# Nanobody substitutions against a bacterial PilZ domain-containing protein

Target, a bacterial PilZ domain-containing protein: MVYLCIDEEKNKIIQGMGRTLNVSEGGILLETHVPIDPRHTLLLTIAMEEDLMHFKGRIAHSREREDGKFESGVEFLEMDKQKRRFLSQYMIIFKGQENTSSDEDLELT

Starting binder, a 114-residue nanobody: QVQLVESGGGLVQAEGSLRLSCLVSGDAGIIIELGWYRQAPGKQREFVARIVFDVFIQYADSVRGRFTISKDNSKKTLYLQMGSLQPEDTAVYYCRLEEDDSYWGQGTQVTVSS

Predicted structure:
């Protein structure tokens, strides 16, 4: 997916490509090679084949990993029916690729 | 306010080439997408090619390998280089810009003769 960070005055700060680490109805966990300032607004574009949807988000949390990459939790803003429908399809594809996951009720403490 | 003006359409033989231009004028905010769409007679408008955040380029399957989208920021112009044209490429081609709002040009006719 691709992203663009803008400041409070709508100046372009940084843009790039990122990797989805996790996704939900309310947000996305994004991996990037550079830090994203939590005070900036994040514009996101997600593509599924020829289908493409633009999203707006704010940074809820961010951290640097030991490997020097950055993880940012992004909360989606200004969602509508079309964006939610697209996101639901994206979540199905993403979760199907991620794993069969945890049907074990006693994973851990 | 943003205005889009397409040019470069015309009549061309099958297997021929054509280059479309789209001049972007006015004050655009943060541009999310610049792209080309087309509408053939009796059909719905369809996606052709787009550039997102100046880094992501996408093509419709029907034109991949034959068409190339590009832009020249100094001239504020979006281009579509069309090669290996076929009669089914005949359509009105529209330039689109998306920021907070979507903007469309008036279109340019491309006609490919057999």
């Amino acid at each position: 997916m691709v992203y663009l960070c803008i400041d409070e005055e709508k100046n372009k700060i940084i843009q790039g490509m990122g990797r989805t680490l996790n996704v939900s109805e309310g947000g996305i966990l994004l991996e990037t090679h550079v830090p994203i300032d939590p005070r900036h607004t994040l514009l996101l574009t997600i593509a599924m084949e020829e289908d493409l949807m633009h999203f707006k988000g704010r940074i809820a949390h961010s951290r640097e990993r030991e490997d020097g990459k950055f993880e940012s939790g992004v909360e989606f803003l200004e969602m509508d029916k079309q964006k939610r429908r697209f996101l639901s399809q994206y979540m199905i594809i993403f979760k199907g690729q991620e794993n069969t996951s945890s049907d074990e009720d006693l994973e851990l403490t | 306010q943003v205005q889009l003006v397409e040019s470069g359409g015309g009549l061309v033989q099958a297997e021929g080439s054509l280059r479309l231009s789209c001049l972007v004028s006015g004050d655009a905010g943060i541009i999310i997408e610049l792209g080309w769409y087309r509408q053939a007679p009796g059909k719905q408008r369809e996606f052709v090619a787009r550039i997102v955040f100046d880094v992501f380029i996408q093509y419709a399957d029907s034109v991949r390998g034959r068409f190339t989208i590009s832009k020249d920021n100094s001239k504020k112009t979006l281009y579509l280089q069309m090669g290996s044209l076929q009669p089914e490429d005949t359509a009105v081609y529209y330039c689109r810009l998306e920021e907070d709002d979507s903007y469309w040009g008036q279109g340019t006719q491309v006609t490919v003769s057999s």

The site spans target strand residues Val2, Leu4, Ile6, Gln15 to Met17, Leu43, Thr45, Ala47, Leu52 and His54, and loop residues Lys10, Lys12, Glu49 and Glu50. The starting nanobody engages it mainly through CDR1 and CDR2. Numbering is sequential along each chain and follows no antibody scheme.

All structures and binding effects here are computed, not measured. Each variant is built on and compared with the reference, the best design up to that point.

## Phe53Ser

According to the structural model, Phe53Ser in CDR2 leaves binding essentially unaffected, so the reference stands. The phenylalanine rests on target Val2, Tyr3, Leu4 and Leu43. Serine gives up this packing but keeps the backbone hydrogen bond to target Gln15. Meanwhile, binder Ile32 reaches target Leu43 and binder Val55 reaches target Gly16, which may compensate for the missing ring.

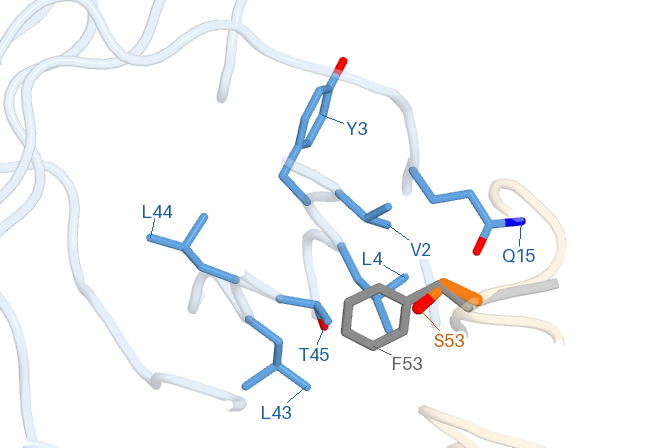
Phe53Ser near target Val2, Leu4, Gln15 and Leu43, with the old side chain gray, the new one orange and target residues blue. Dashes in these pictures mark polar contacts in a single prediction; the text follows the consensus of the predictions, so the two can differ.

## Phe53Leu

Carrying Phe53Leu, the binder is predicted to interact more weakly than the reference, and the substitution is dropped. Leucine keeps the hydrophobic character of the ring, yet the model cannot place this variant reliably. Since serine is tolerated, lost bulk is an unlikely cause. The branched shape may fit poorly, but there are no contacts to confirm this.

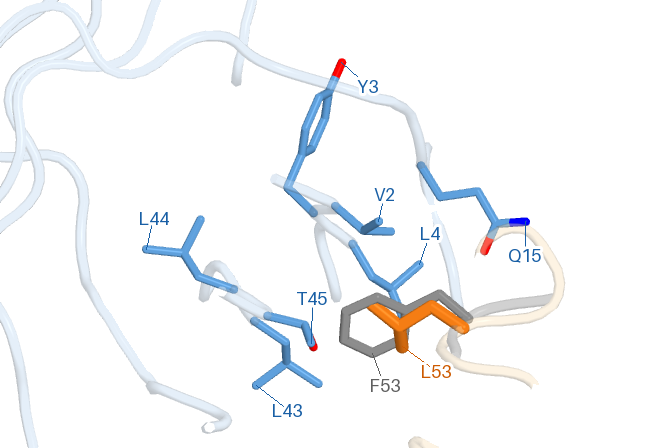
Phe53Leu near target Val2, Leu4, Gln15 and Leu43.

## Phe56Leu

In terms of predicted binding, Phe56Leu in CDR2 is an improvement and becomes the reference. Both side chains lie against target Val2, but neighboring binder Val55 now also meets target Gly16 and Met17. The smaller leucine may let the loop settle closer to that strand.

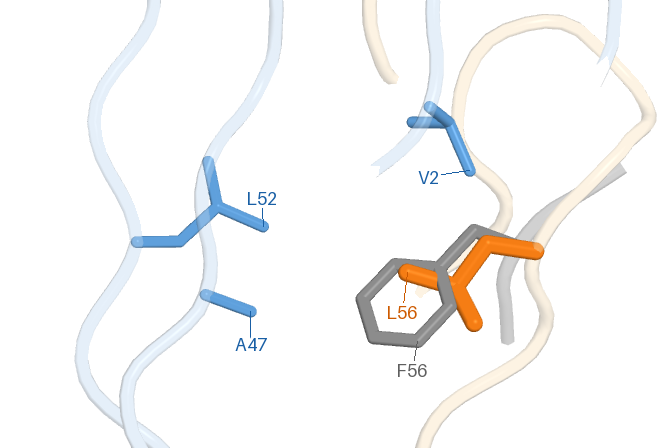
Phe56Leu with target Val2, Ala47 and Leu52.

## Ile32Leu

The model indicates that Ile32Leu in CDR1 increases binding, and it is carried forward. Leucine leans on target His54 as isoleucine does, while binder Ile30 gains a contact with target Leu43. Moving the branch point away from the backbone plausibly helps CDR1 fit this surface without sacrificing hydrophobic bulk.

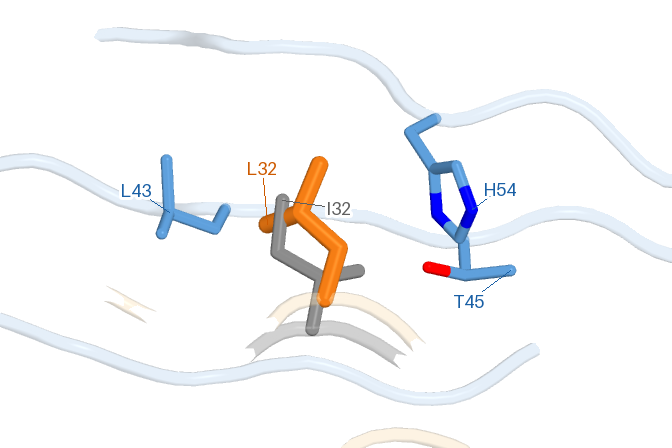
Ile32Leu with target Leu43, Thr45 and His54.

## Leu32Ser

With Leu32Ser, the predicted interaction is far weaker than that of the reference, so leucine stays. The leucine covers target His54, whereas the serine variant has no dependable binding arrangement. Together with the isoleucine comparison, this suggests that the position needs a sizeable nonpolar side chain.

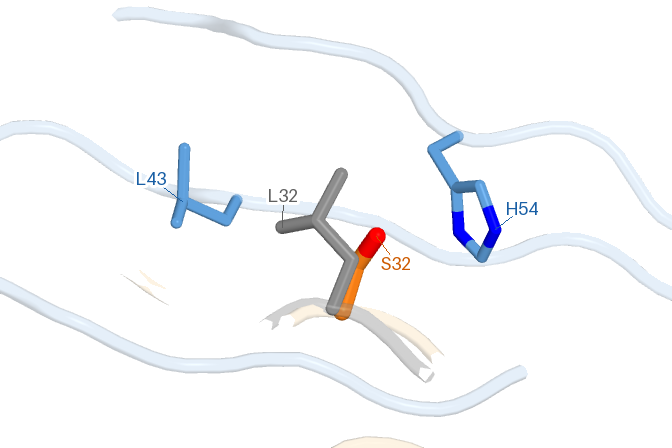
Leu32Ser with target Leu43 and His54.

## Glu98Asp

Glu98Asp in CDR3 is a step backward in predicted binding and is set aside. Glutamate packs against target His54, while aspartate, with the same charge but one carbon fewer, only grazes it. In this reference, the shorter side chain appears to lack the reach.

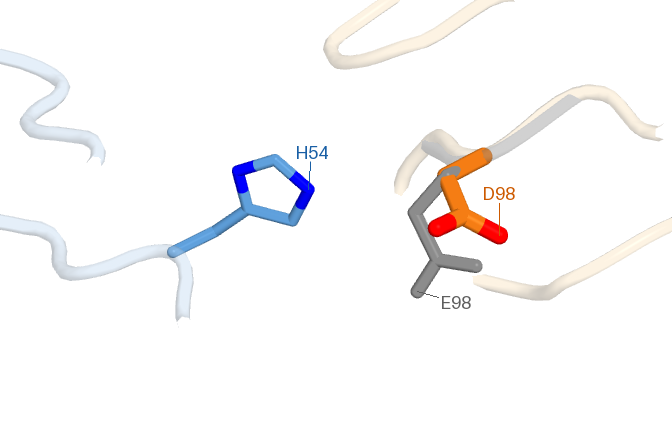
Glu98Asp beside target His54.

## Val52Ile

In the structural model, Val52Ile in CDR2 decreases binding, and valine is retained. Isoleucine keeps the contacts with target Val2 and Thr45 and adds target Leu52, but binder Ile30 loses target Leu43. The extra carbon may shift the nanobody enough that a local gain costs packing elsewhere.

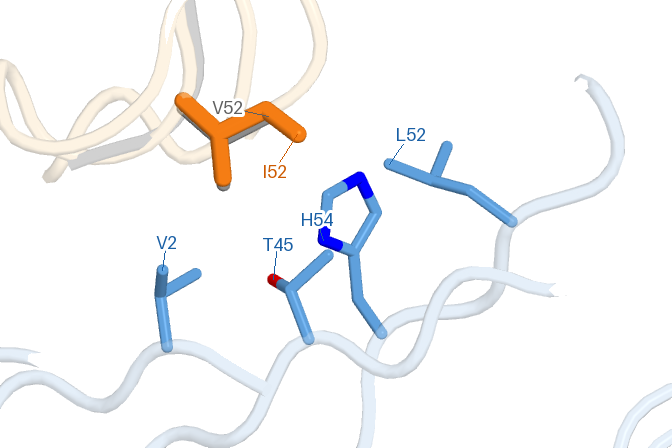
Val52Ile among target Val2, Thr45, Leu52 and His54.

## Glu33Ala + Phe53Ser + Glu98Asp

Carrying Glu33Ala + Phe53Ser + Glu98Asp, the binder forms a stronger predicted interaction, and all three enter the reference. In CDR1, Glu33 hydrogen-bonds to target His54, whereas alanine only brushes His54 and Leu52. Binder Asp98 now both packs against His54 and hydrogen-bonds to it. Binder Ser53 again sheds the ring's packing and keeps the backbone bond to target Gln15, and binder Leu32 replaces Ile30 against target Leu43.

Individually, Phe53Ser is neutral and Glu98Asp unfavorable in the model. Removing Glu33 may free the histidine for Asp98 and relieve repulsion between the acids. Glu33Ala is not tested alone, however, so the gain belongs to the combination.

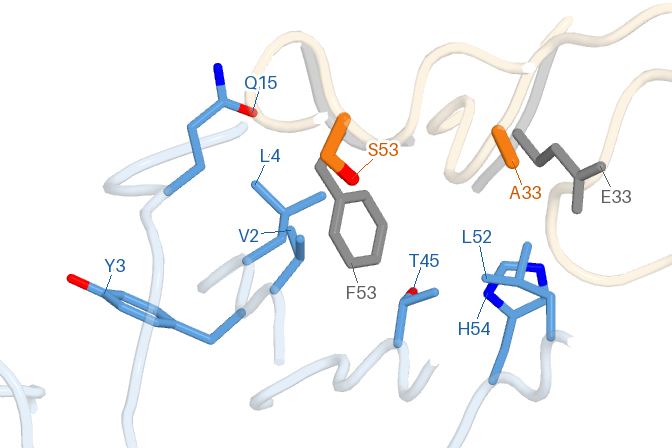
Phe53Ser and Glu33Ala with target Val2, Leu4, Gln15, Leu52 and His54.

## Glu99Ser

For predicted binding, Glu99Ser in CDR3 is neither a gain nor a loss, and the reference is unchanged. Neither side chain keeps a lasting contact with the target, which probably explains why removing the charge matters so little.

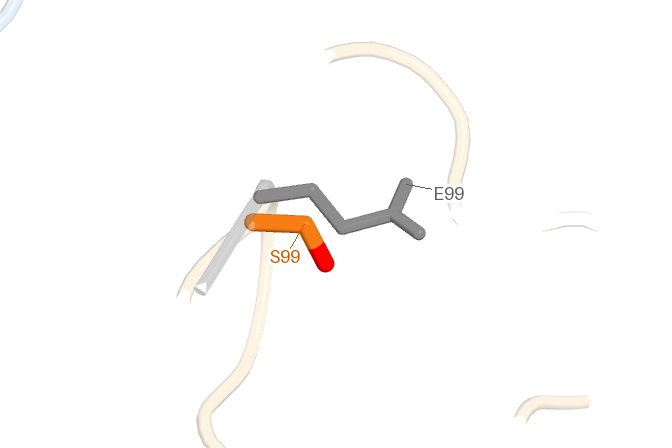
Glu99Ser, with no target residue close enough to be drawn.

## Arg50Ile + Val52Lys + Asp98Ser

According to the model, Arg50Ile + Val52Lys + Asp98Ser sharply decreases binding, and the set is discarded. In the reference, CDR2 Arg50 hydrogen-bonds to the backbone of target Glu50 and lies on Leu52. Binder Val52 sits against target Val2, Thr45 and Leu52, and binder Asp98 holds target His54.

The variant cannot be positioned with confidence. Isoleucine cannot make the arginine's bond, lysine brings charge into a mostly nonpolar patch, and serine is short and uncharged. Any of these could contribute.

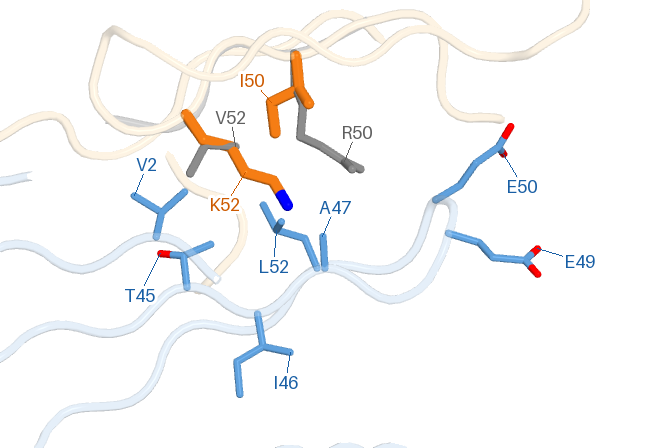
Val52Lys and Arg50Ile laid onto the reference pose, near target Val2, Thr45, Glu50 and Leu52.

## Asp100Glu

With Asp100Glu in CDR3, the computed interaction roughly matches that of the reference, which is kept. Aspartate is only marginally in touch with target Lys10, and the longer glutamate finds no consistent partner. No salt bridge results, and the position appears peripheral.

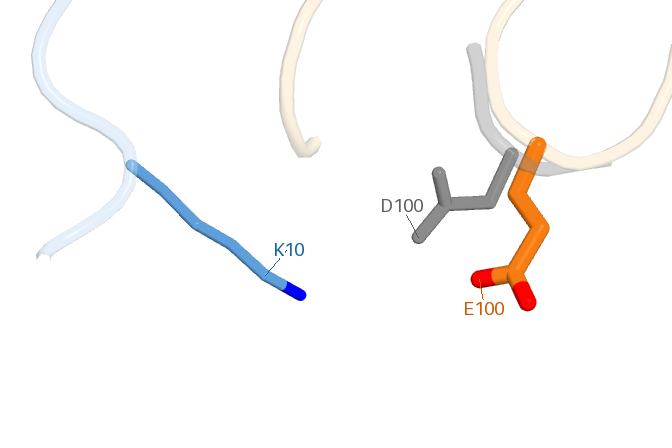
Asp100Glu near target Lys10.

## Gln58Tyr

Gln58Tyr in CDR2 is a large step backward in predicted binding and is not adopted. Glutamine only skims target Ala47, Glu49 and Leu52, and tyrosine makes no persistent contact. Losing such light contacts does not explain the size of the drop, though a rigid ring may be hard to accommodate here.

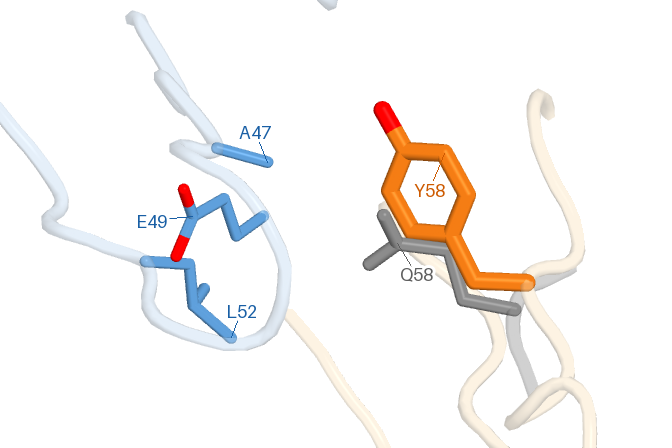
Gln58Tyr near target Ala47, Glu49 and Leu52.

## Arg50Lys

The model has Arg50Lys greatly decreasing binding, so arginine remains. Lysine preserves the positive charge and the packing on target Leu52, but loses the hydrogen bond to the backbone of target Glu50. Charge alone seems insufficient beside this acidic loop, and the reach and bonding geometry of the side chain probably matter more.

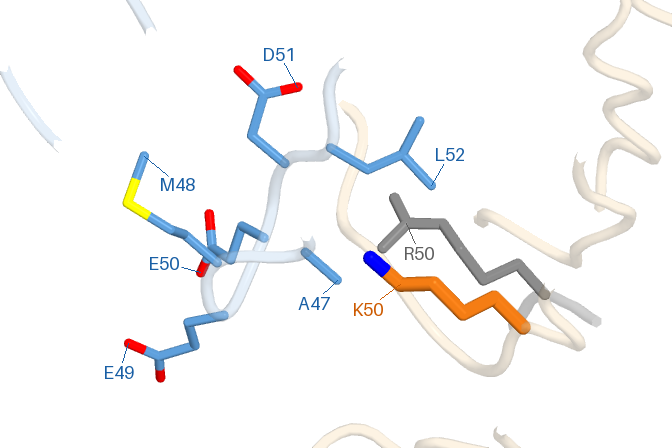
Arg50Lys beside target Glu49, Glu50 and Leu52.

## Val52Gln

Carrying Val52Gln, the binder is expected to interact far more weakly than the reference, and the substitution is dropped. Valine nestles among target Val2, Thr45 and Leu52, while the glutamine variant yields no trustworthy complex. A longer, polar side chain likely suits neither the space nor the chemistry, consistent with the smaller predicted penalty for isoleucine.

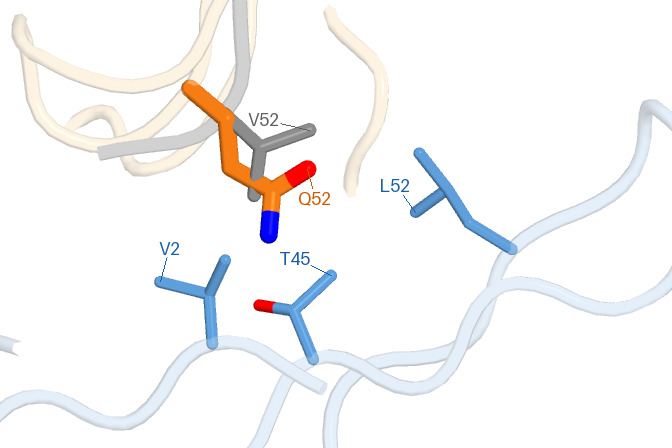
Val52Gln among target Val2, Thr45 and Leu52.

## Val52Asn + Val55Glu + Asp98Tyr

In terms of predicted binding, Val52Asn + Val55Glu + Asp98Tyr is a major setback and is not carried forward. The model finds no convincing placement. Asparagine makes binder position 52 polar, glutamate puts a charge where binder Val55 covers target Val2 and Gln15 to Met17, and tyrosine replaces the acid bonded to target His54. The asparagine might suffice, given the glutamine result, but the effects cannot be separated.

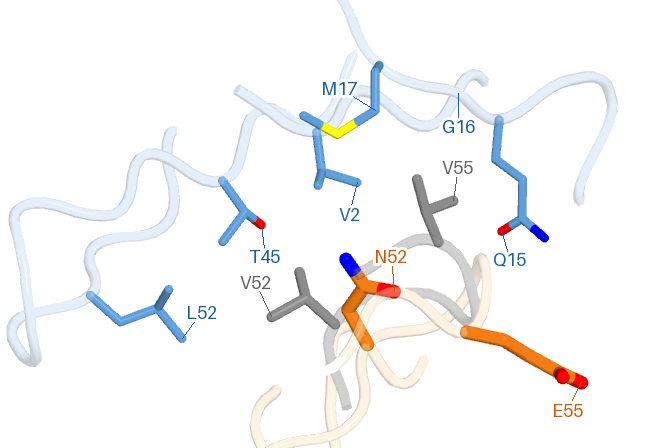
Val52Asn and Val55Glu laid onto the reference pose, near target Val2, Gln15, Met17, Thr45 and Leu52.

## Arg50Tyr

According to the structural model, Arg50Tyr leaves binding about the same, so the reference stands. Tyrosine keeps the packing on target Leu52, adds packing on Glu50, and hydrogen-bonds to the backbone of Glu49 instead of Glu50. Set beside the lysine result, this suggests that a bond to the loop's backbone matters more than positive charge.

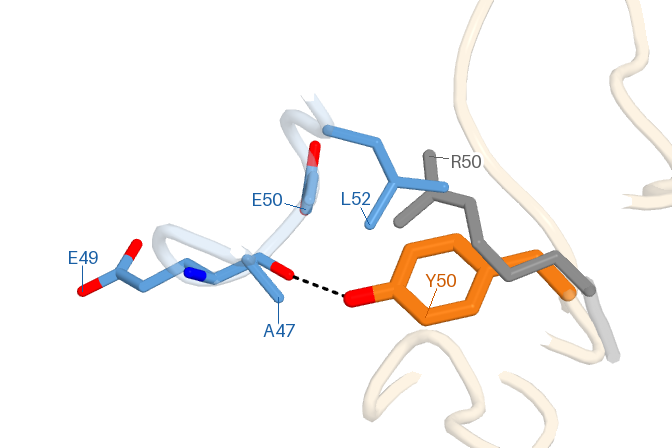
Arg50Tyr beside target Ala47, Glu49, Glu50 and Leu52.

## The resulting design and what the target favors

The best design overall carries Ile32Leu + Glu33Ala + Phe53Ser + Phe56Leu + Glu98Asp. It is predicted to bind far better than the starting nanobody, with moderate confidence in the modelled interface.

Final sequence: QVQLVESGGGLVQAEGSLRLSCLVSGDAGIILALGWYRQAPGKQREFVARIVSDVLIQYADSVRGRFTISKDNSKKTLYLQMGSLQPEDTAVYYCRLDEDDSYWGQGTQVTVSS

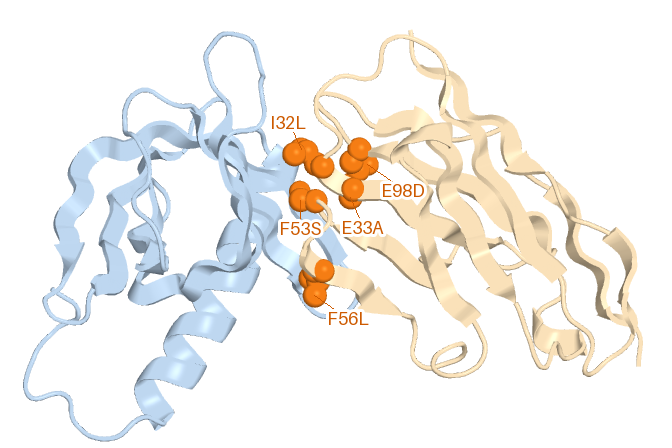
The final complex, with the target pale blue, the binder pale orange and side chains that differ from the start as orange spheres.

The predictions favor well-fitted aliphatic side chains on the target's strands: binder Leu32 against Leu43 and His54, binder Val52 against Val2, Thr45 and Leu52, and binder Leu56 against Val2. Binder Val55 extends this packing to target Gln15 through Met17, and binder Ile30 covers target Ile6, Lys10 and Lys12. Position 53 bonds to target Gln15 through its backbone and can be as small as serine.

Among polar contacts, they favor arginine or tyrosine at binder position 50, bonded to the backbone of the target's acidic loop, and Asp98 on target His54 when accompanied by Ala33 and Ser53. Binder Asp54 keeps its salt bridge to target Lys12, though its contribution is untested. Positions 99 and 100 appear to matter little.

The predictions argue against serine at binder position 32, larger or polar residues at 52, lysine at 50, leucine at 53 and tyrosine at 58.